Scientist: How does a nanobody grip a largely helical surface where exposed charges lie among hydrophobic side chains? It has to cover the greasy parts without leaving polar groups stripped of water and unpaired. Our target is a helix-turn-helix protein from Micromonosporaceae.

The target sequence is: MLEHFAEELRLARATAGMSQAALAEALSYSGALVAKVETSERRPSLDFARRCDAVFQADGRFERIQRRISRETVVPWFRDWAGIEQETTALRWFEPLCVPGLLQTEGYARALLTGGGLFAPDEIEQQVSTRLDRQALLARDRPPLLTALIDEHVLRRTVGGPEVMREQIQHLVKLGSAFPRVRIQVVPTSAGAYVGLGGPFVIASAASGKVCLVPVRLLG

The starting nanobody is: QVQLVESVGGLVQPGDSLRLSCAASGPRFDMLTVAWFRQVPGKEREFVSHIRYNDKTQYADSVEGRFTISRDSAKRTVYLQMNTLAPEDTAAYYCAAVVSFRRTQVEPEQYASWGQGTLVTVSS

Modelled complex:
């Protein structure tokens, strides 16, 4: 959508016979900003888009494109993980409540989703399968560097009973040993307050240098 | 990549037993799902059994109760114990492996590494 706005703006300006400088003056923005919007280097603001509609009498066309850009360029808290993992070179996962989903065993994931009471049995199995499928990220040819900060209390809470929890702890040890790009760190109670106390989140870094905050899905 | 080498198969009579082995070299043996597939000439490869990284197993209906898959981590080897063999078990047997956490891995396309295959013949 960002390139679509740029294309429509270039077309509208050319059709009106305006230079970028003339358009900038009409919009009350800098010529540099207009140029960057036309090359997709800057996102148009809602105000910028509304002023474009006024200048070109475009009946809200630029505002409609801008609203789609705002939905698409903001990483939504509920955005599908699969799209993010294709571009990611590093993940920093802060988890105060449960084991991160990428690190969950089948038994742990099932116990969490069952205890939540929100899903039917077949939905639980589908959610478990989805989490196990996501772990393929760790085994691909160029895996992201995963740093997981797990609160000490997460490891002390027995989820699914002693056997399930023991399997989960053993799995964390195996992952840290088998995958050099998986780093698991424990935040001890003695550390006091830290940013993870605000709730779980993931910081995803892309090869482009872009960094985004990604919300953690329900229960990991 | 993991490299896989199957044991030599054999010619046996109906009712006999045979054990195949699949030796794995390369990284992350303890994280592998390892499977056996078999192929009769002119047919597609058929899933036989797999063993997951957590030692849970799955079997095709046609072999359940007769075949047993197991893993020896110290030897980096997966075994297929084939009991009560019948002529319909005659096939080329292939070992396959992938690093996977999925519960079900029954499609050949889900496996990254393959052995060369070994022939098992059950004479009628």
């Amino acid at each position: 959508m960002l390139e679509h706005f740029a294309e429509e703006l270039r077309l509208a300006r050319a059709t009106a016979g305006m230079s970028q400088a003339a358009l900038a003056e009409a919009l009350s923005y800098s010529g540099a900003l207009v140029a960057k919007v036309e090359t997709s280097e800057r996102r148009p603001s809602l105000d910028f888009a509304r002023r474009c509609d006024a200048v070109f009498q475009a009946d809200g066309r630029f505002e409609r494109i801008q609203r789609r850009i705002s939905r698409e360029t903001v990483v939504p808290w509920f955005r599908d993980w699969a799209g993010i993992e294709q571009e990611t070179t590093a993940l920093r996962w802060f988890e105060p409540l449960c084991v991160p989903g990428l690190l969950q065993t089948e038994g742990y994931a099932r116990a969490l989703l069952t205890g939540g009471g929100l899903f039917a049995p077949d939905e639980i199995e589908q959610q478990v399968s989805t989490r196990l499928d996501r772990q393929a990220l760790l085994a691909r040819d160029r895996p992201p560097l995963l740093t997981a900060l797990i609160d000490e209390h997460v490891l002390r809470r027995t989820v699914g009973g002693p056997e399930v929890m023991r399997e989960q702890i053993q799995h964390l040890v195996k992952l840290g040993s088998a995958f050099p790009r998986v780093r698991i760190q424990v935040v001890p109670t003695s550390a006091g307050a830290y940013v993870g106390l605000g709730g779980p989140f993931v910081i995803a870094s892309a090869a482009s240098g872009k960094v985004c905050l990604v919300p953690v899905r329900l229960l990991g | 990549q993991v490299q896989l080498v199957e044991s030599v198969g054999g010619l046996v009579q109906p009712g006999d037993s045979l054990r195949l082995s699949c030796a794995a070299s390369g990284p992350r043996f303890d994280m592998l799902t390892v499977a056996w597939f078999r192929q009769v000439p002119g047919k597609e490869r058929e899933f036989v059994s797999h063993i997951r990284y957590n030692d849970k197993t799955q079997y095709a209906d046609s072999v359940e109760g007769r075949f047993t898959i197991s893993r020896d981590s110290a030897k980096r080897t997966v075994y297929l114990q084939m009991n009560t063999l019948a002529p319909e078990d005659t096939a080329a047997y292939y070992c396959a492996a992938v690093v996977s956490f999925r519960r079900t891995q029954v499609e050949p396309e889900q496996y990254a590494s393959w052995g060369q295959g070994t022939l098992v013949t059950v004479s009628s």

Colleague: All the structures and binding changes we discuss come from computation, not measurement. Numbering runs sequentially along each chain, without an antibody scheme. Replacements are always in the binder, and each trial starts from the best design so far, the parent.

Scientist: The first trial makes Arg28 to Tyr in CDR1, with Val99 to Tyr and Glu107 to Lys in CDR3. What happens?

Colleague: Arg28 rests on target Phe179, Val99 on target Ala139 and Phe179, and Glu107 has no lasting partner. Computed binding goes down sharply. No reliable binding position emerges, so no single replacement can be blamed.

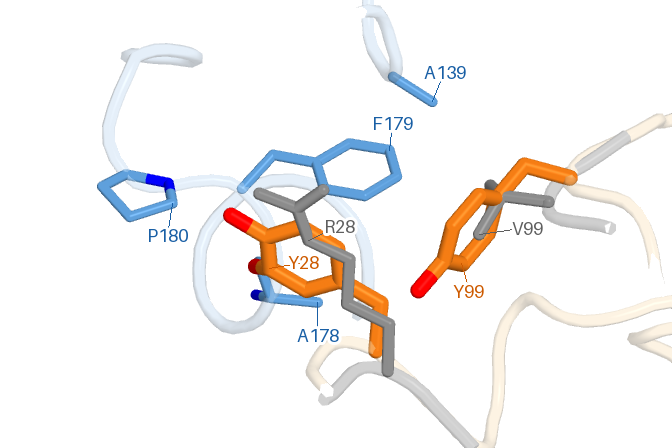
Arg28 to Tyr and Val99 to Tyr near target Ala139 and Phe179, with old side chains gray, new ones orange and target residues blue. In every panel, a dashed line is a polar contact in that particular model; the text goes by what most predictions agree on, which may be fewer bonds.

Scientist: What about Tyr53 to Trp in CDR2, with Arg102 to Lys and Arg103 to Ser?

Colleague: Tyr53 touches target His171, and Arg102 pairs with target Asp133. Arg103 forms salt bridges to target Glu106 and Glu125, but lies near the target's positive Arg110. This set is predicted to stabilize the complex and becomes the parent.

Trp53 spreads across target Thr105, Glu167, His171 and Lys174, with a backbone hydrogen bond to Lys174. Lys102 keeps the Asp133 bridge and reaches target Ser129 and Leu132, while Ser103 hydrogen-bonds to Glu106. Binder Asn54 gains a hydrogen bond to Glu167, though binder Arg52 loses its Glu106 bridge. Broader ring packing and less charge repulsion may both help.

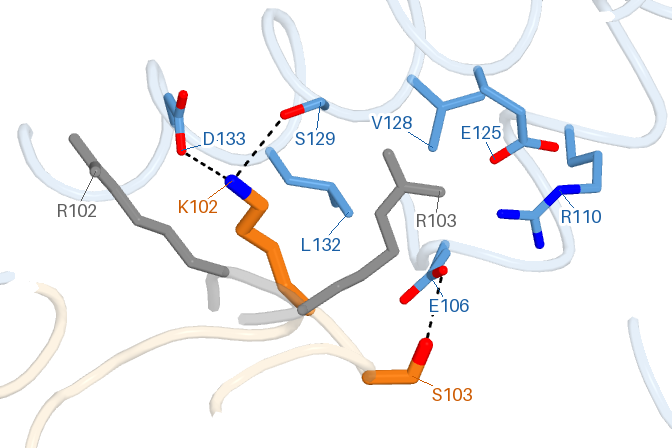
Arg102 to Lys and Arg103 to Ser beside target Glu106, Arg110, Ser129 and Asp133.

Scientist: And Lys56 to Arg, Phe101 to Tyr and Lys102 to Leu?

Colleague: The lysines pair with target Glu167 and Asp133, respectively, and Phe101 lies against target Gln135 and His171. Computed binding falls steeply, with no dependable placement. Leucine cannot form a salt bridge, which may be part of the cost.

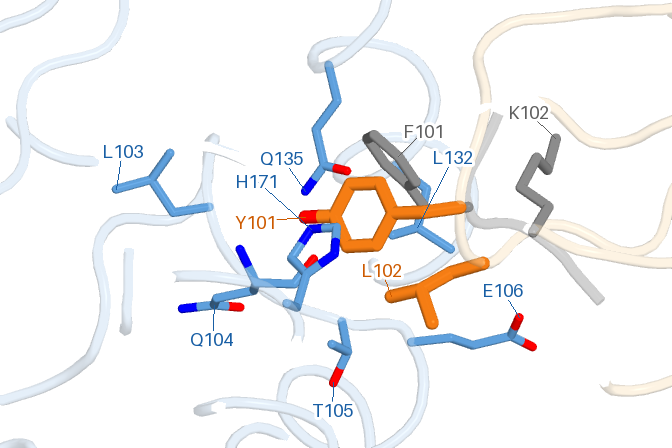
Phe101 to Tyr and Lys102 to Leu, overlaid on the parent's pose near target Leu132, Gln135 and His171.

Scientist: Suppose we make Trp53 to Gln and Phe101 to Ser?

Colleague: Both rings touch target His171, among other residues. The pair is predicted to destabilize the complex greatly. The arrangement is uncertain, but losing so much nonpolar surface is a plausible cause.

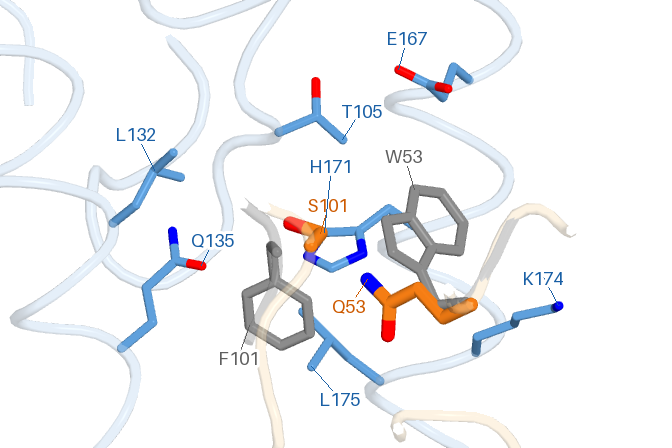
Trp53 to Gln and Phe101 to Ser, overlaid on the parent's pose near target Gln135, His171 and Lys174.

Scientist: What if Trp53 to Gln comes with Asn54 to Tyr?

Colleague: Trp53 covers the patch around target His171, and Asn54 bonds to target Glu167. Computed binding goes down. Both new residues hydrogen-bond to His171, and Tyr54 lies against target Gln170, His171 and Lys174, yet these gains apparently fail to repay what is lost.

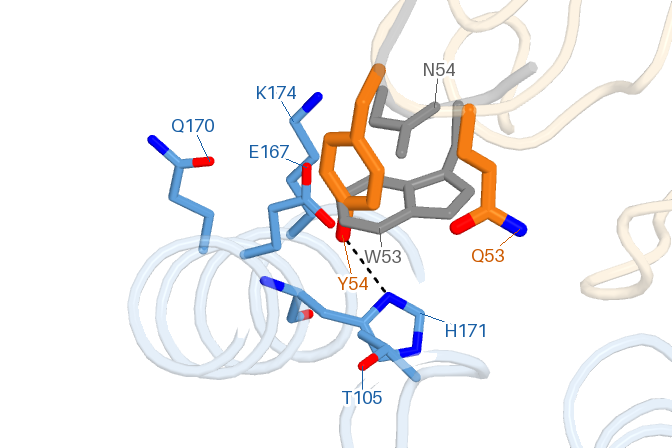
Trp53 to Gln and Asn54 to Tyr beside target Glu167, Gln170 and His171.

Scientist: How do Arg28 to Phe, Trp53 to Leu and Phe101 to Leu fare?

Colleague: Arg28 sits against target Ala139 and Phe179, while the two rings share target His171. There is a large drop in computed binding and no trustworthy structure. Leucine may be too small to stand in for tryptophan, though the effects cannot be separated.

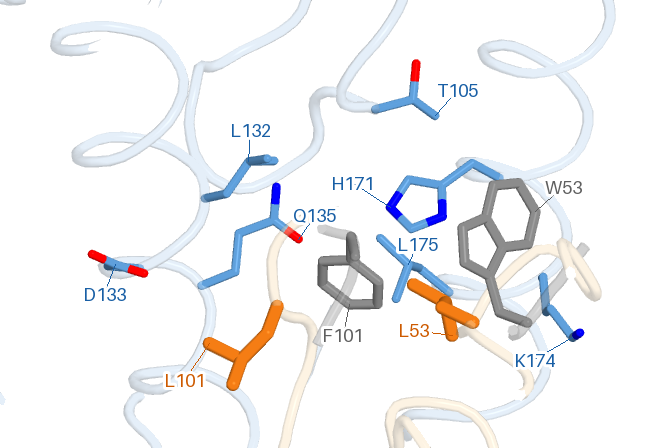
Trp53 to Leu and Phe101 to Leu near target Thr105, Gln135 and His171.

Scientist: Then Phe101 to Ala with Ser103 to Arg?

Colleague: Phe101 contacts target Gln135 and His171, and Ser103 bonds to target Glu106. Computed binding goes far down, leaving the placement unclear. Alanine may leave a gap, and arginine may bring back repulsion from target Arg110.

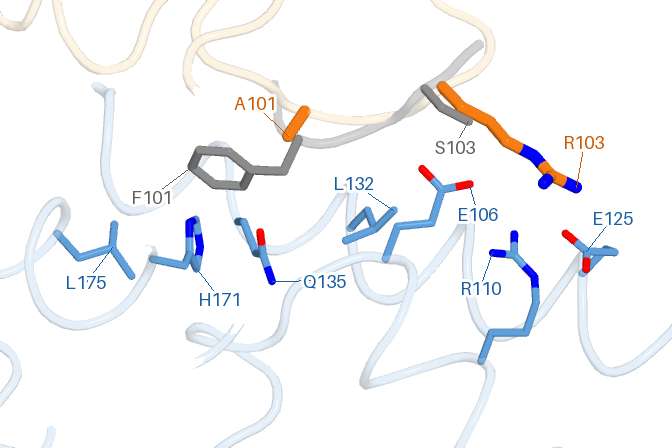
Phe101 to Ala and Ser103 to Arg, overlaid on the parent's pose near target Glu106, Arg110 and His171.

Scientist: What follows from Trp53 to Ile and Asn54 to Asp?

Colleague: Both old residues touch target Glu167. The prediction is a strongly destabilized complex without a settled geometry. Aspartate could repel that glutamate, and isoleucine lacks tryptophan's broad face.

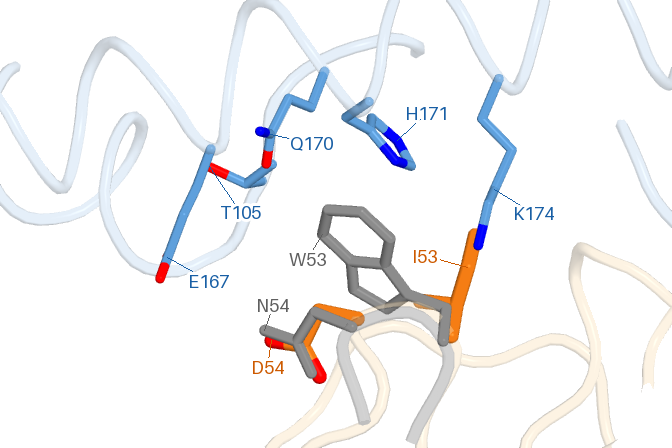
Trp53 to Ile and Asn54 to Asp near target Glu167, His171 and Lys174.

Scientist: And Phe101 to Glu with Ser103 to Thr?

Colleague: These alter the ring on target Gln135 and His171 and the serine on target Glu106. Computed binding goes down, and the nanobody sits differently. Glu101 only grazes target Ala136 and Ala139, and Thr103 finds no stable partner. A charge may be poorly suited to the ring's former place.

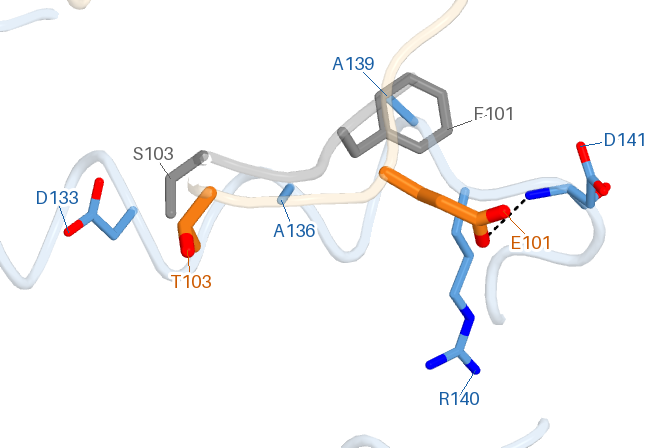
Phe101 to Glu and Ser103 to Thr near target Ala136 and Ala139, with the parent overlaid on the variant's pose.

Scientist: What about Trp53 to Tyr and Ser103 to Tyr?

Colleague: Trp53 lies over target His171 and its neighbors, and Ser103 holds target Glu106. Together the replacements are predicted to destabilize the complex severely. No credible arrangement is available to show why.

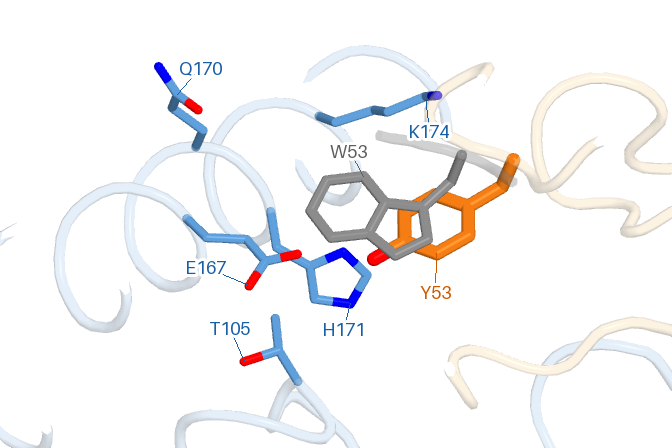
Trp53 to Tyr near target Thr105, Glu167 and His171.

Scientist: How about Arg28 to Tyr with Gln105 to Leu?

Colleague: Arg28 touches target Ala139 and Phe179, while binder Gln105 has no consistent contact. Computed binding goes up, and both replacements enter the parent. Tyr28 keeps the same partners, and Leu105 stays unengaged. A ring may suit that nonpolar patch better than a charge, but the contacts do not settle which replacement helps.

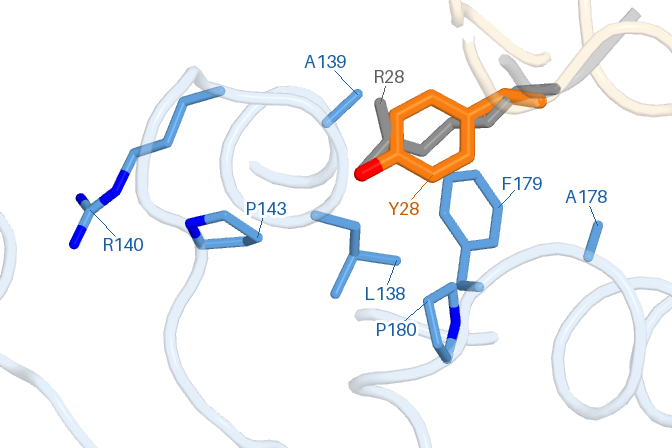
Arg28 to Tyr beside target Ala139 and Phe179.

Scientist: From there, what do Tyr28 to Phe and Asn54 to Phe do?

Colleague: Tyr28 rests on target Ala139 and Phe179, and Asn54 bonds to target Glu167. Computed binding drops heavily, with no convincing placement. Phenylalanine's side chain cannot supply that hydrogen bond, though losing the tyrosine hydroxyl might also matter.

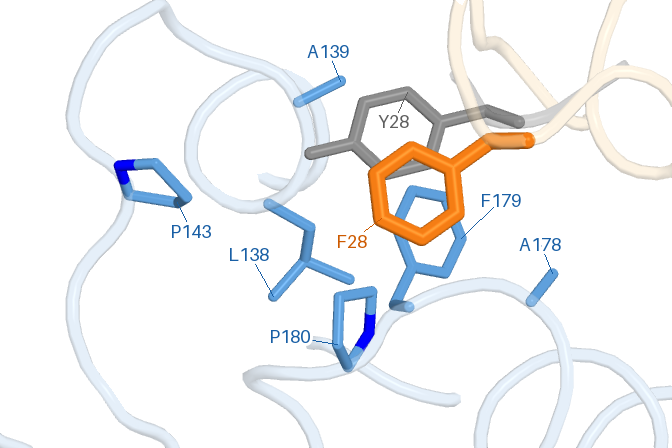
Tyr28 to Phe, overlaid on the parent's pose near target Ala139 and Phe179.

Scientist: And Asp30 to Ile, Asn54 to Tyr and Ser103 to Tyr?

Colleague: Asp30 just brushes target Lys174, while Asn54 and Ser103 bond to target Glu167 and Glu106. This trial is predicted to destabilize the complex greatly, and its geometry is unresolved. Bulky rings may fit badly where small polar groups meet the glutamates.

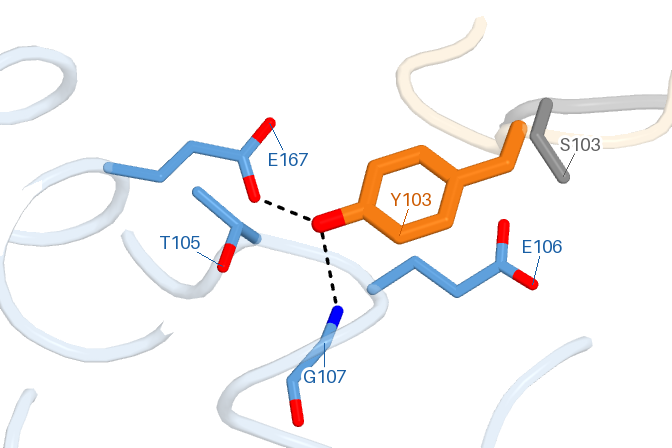
Ser103 to Tyr near target Thr105, Glu106 and Gly107.

Scientist: What happens with Trp53 to Tyr, Gln58 to Glu and Ser103 to Arg?

Colleague: Trp53 spans its broad patch, Gln58 has no regular partner, and Ser103 bonds to target Glu106. Computed binding goes down a long way. The backbone hydrogen bonds survive, but Tyr53 packs only against target His171, and Arg103 lacks serine's side-chain bond to Glu106. Those losses probably contribute.

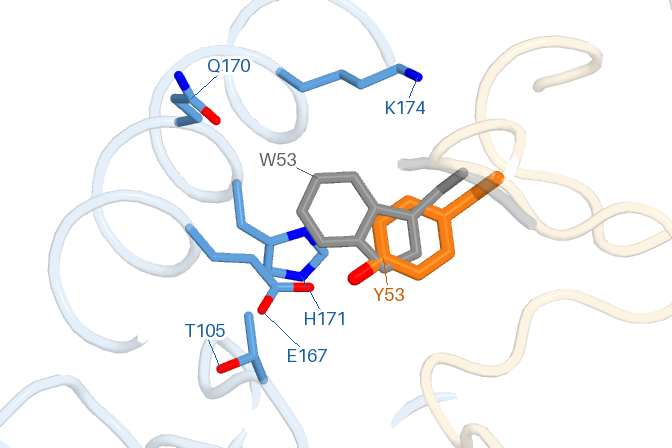
Trp53 to Tyr beside target Thr105, Glu167, His171 and Lys174.

Scientist: What about Val99 to Tyr with Phe101 to Leu?

Colleague: Val99 touches target Ala139 and Phe179, and in this parent Phe101 meets target Gln135, His171 and Leu175. Computed binding goes up markedly, making this the parent. Tyr99 keeps valine's partners and adds Gln135, while Leu101 retains only His171.

The larger residue at 99 and smaller one at 101 may share the space better. Each appears in an earlier losing combination, so a poor result for a group need not condemn every member.

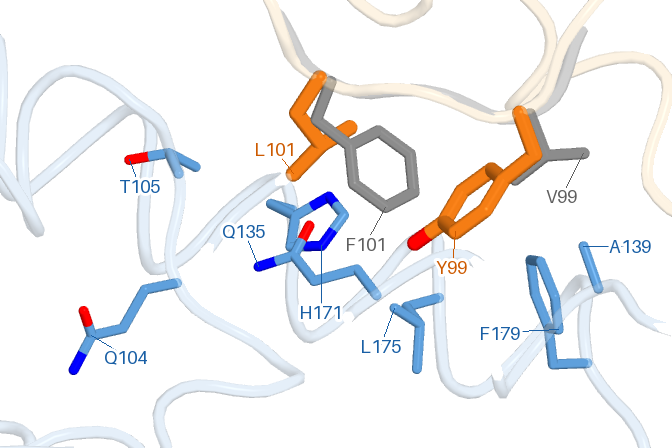
Val99 to Tyr and Phe101 to Leu beside target Gln135, Ala139, His171 and Phe179.

Scientist: And Gln58 to Lys, Glu107 to Lys and Ala112 to Gln?

Colleague: None of the old residues engages the target steadily. Computed binding is essentially unchanged, so the parent stays. The new residues find no partners either, which probably explains why the added charge matters so little.

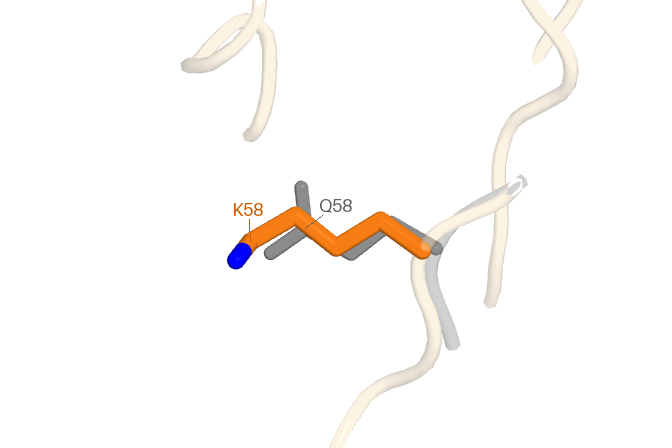
Gln58 to Lys, with no target residue near enough to be drawn.

Scientist: How do Tyr99 to Phe and Ser103 to Gly fare?

Colleague: Tyr99 lies on target Gln135, Ala139 and Phe179, and Ser103 bonds to target Glu106. The pair is predicted to destabilize the complex. Phe99 keeps those partners and adds target Leu175, but Gly103 retains only the backbone bond. Losing serine's hydroxyl or loosening the loop could be responsible, as could losing tyrosine's hydroxyl.

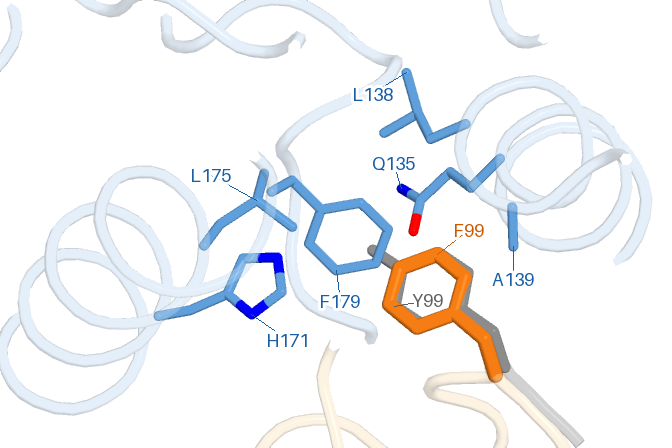
Tyr99 to Phe beside target Gln135, Ala139, Leu175 and Phe179.

Scientist: Which design is best overall?

Colleague: The one carrying Tyr28, Trp53, Tyr99, Leu101, Lys102, Ser103 and Leu105, whose predicted binding is far better than the starting nanobody's.

Its sequence is: QVQLVESVGGLVQPGDSLRLSCAASGPYFDMLTVAWFRQVPGKEREFVSHIRWNDKTQYADSVEGRFTISRDSAKRTVYLQMNTLAPEDTAAYYCAAVYSLKSTLVEPEQYASWGQGTLVTVSS

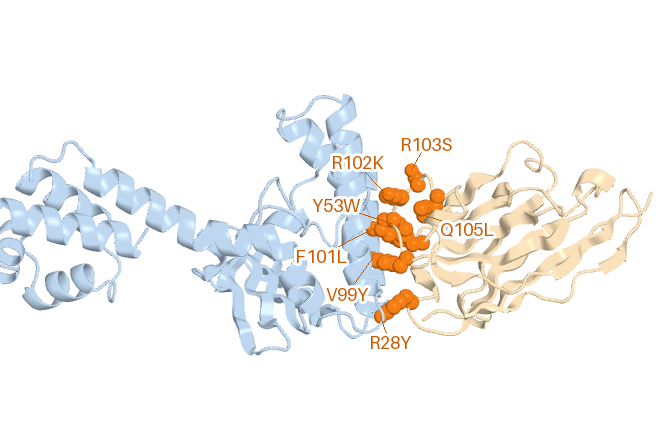
The whole final complex, with the target pale blue, the binder pale orange and side chains that differ from the start as orange spheres.

Scientist: So what does this target want from a binder?

Colleague: The predictions favor broad packing flanked by matched polar groups. Binder Tyr28 and Tyr99 cover target Ala139 and Phe179, with binder Met31 against target Lys174, Leu175, Ala178 and Phe179. Around target His171, they favor tryptophan at binder position 53 and, alongside Tyr99, leucine at 101. The target's acids take complementary partners: binder Asn54 and Lys56 for Glu167, Lys102 for Asp133, and the small Ser103 for Glu106.

Because the replacements come in groups, the warnings are inferences. The predictions disfavor shrinking binder residue 53, placing a ring or an acid at 54, making 101 tiny or charged, removing the charge at 102, and exchanging serine at 103 for either glycine or something bulkier.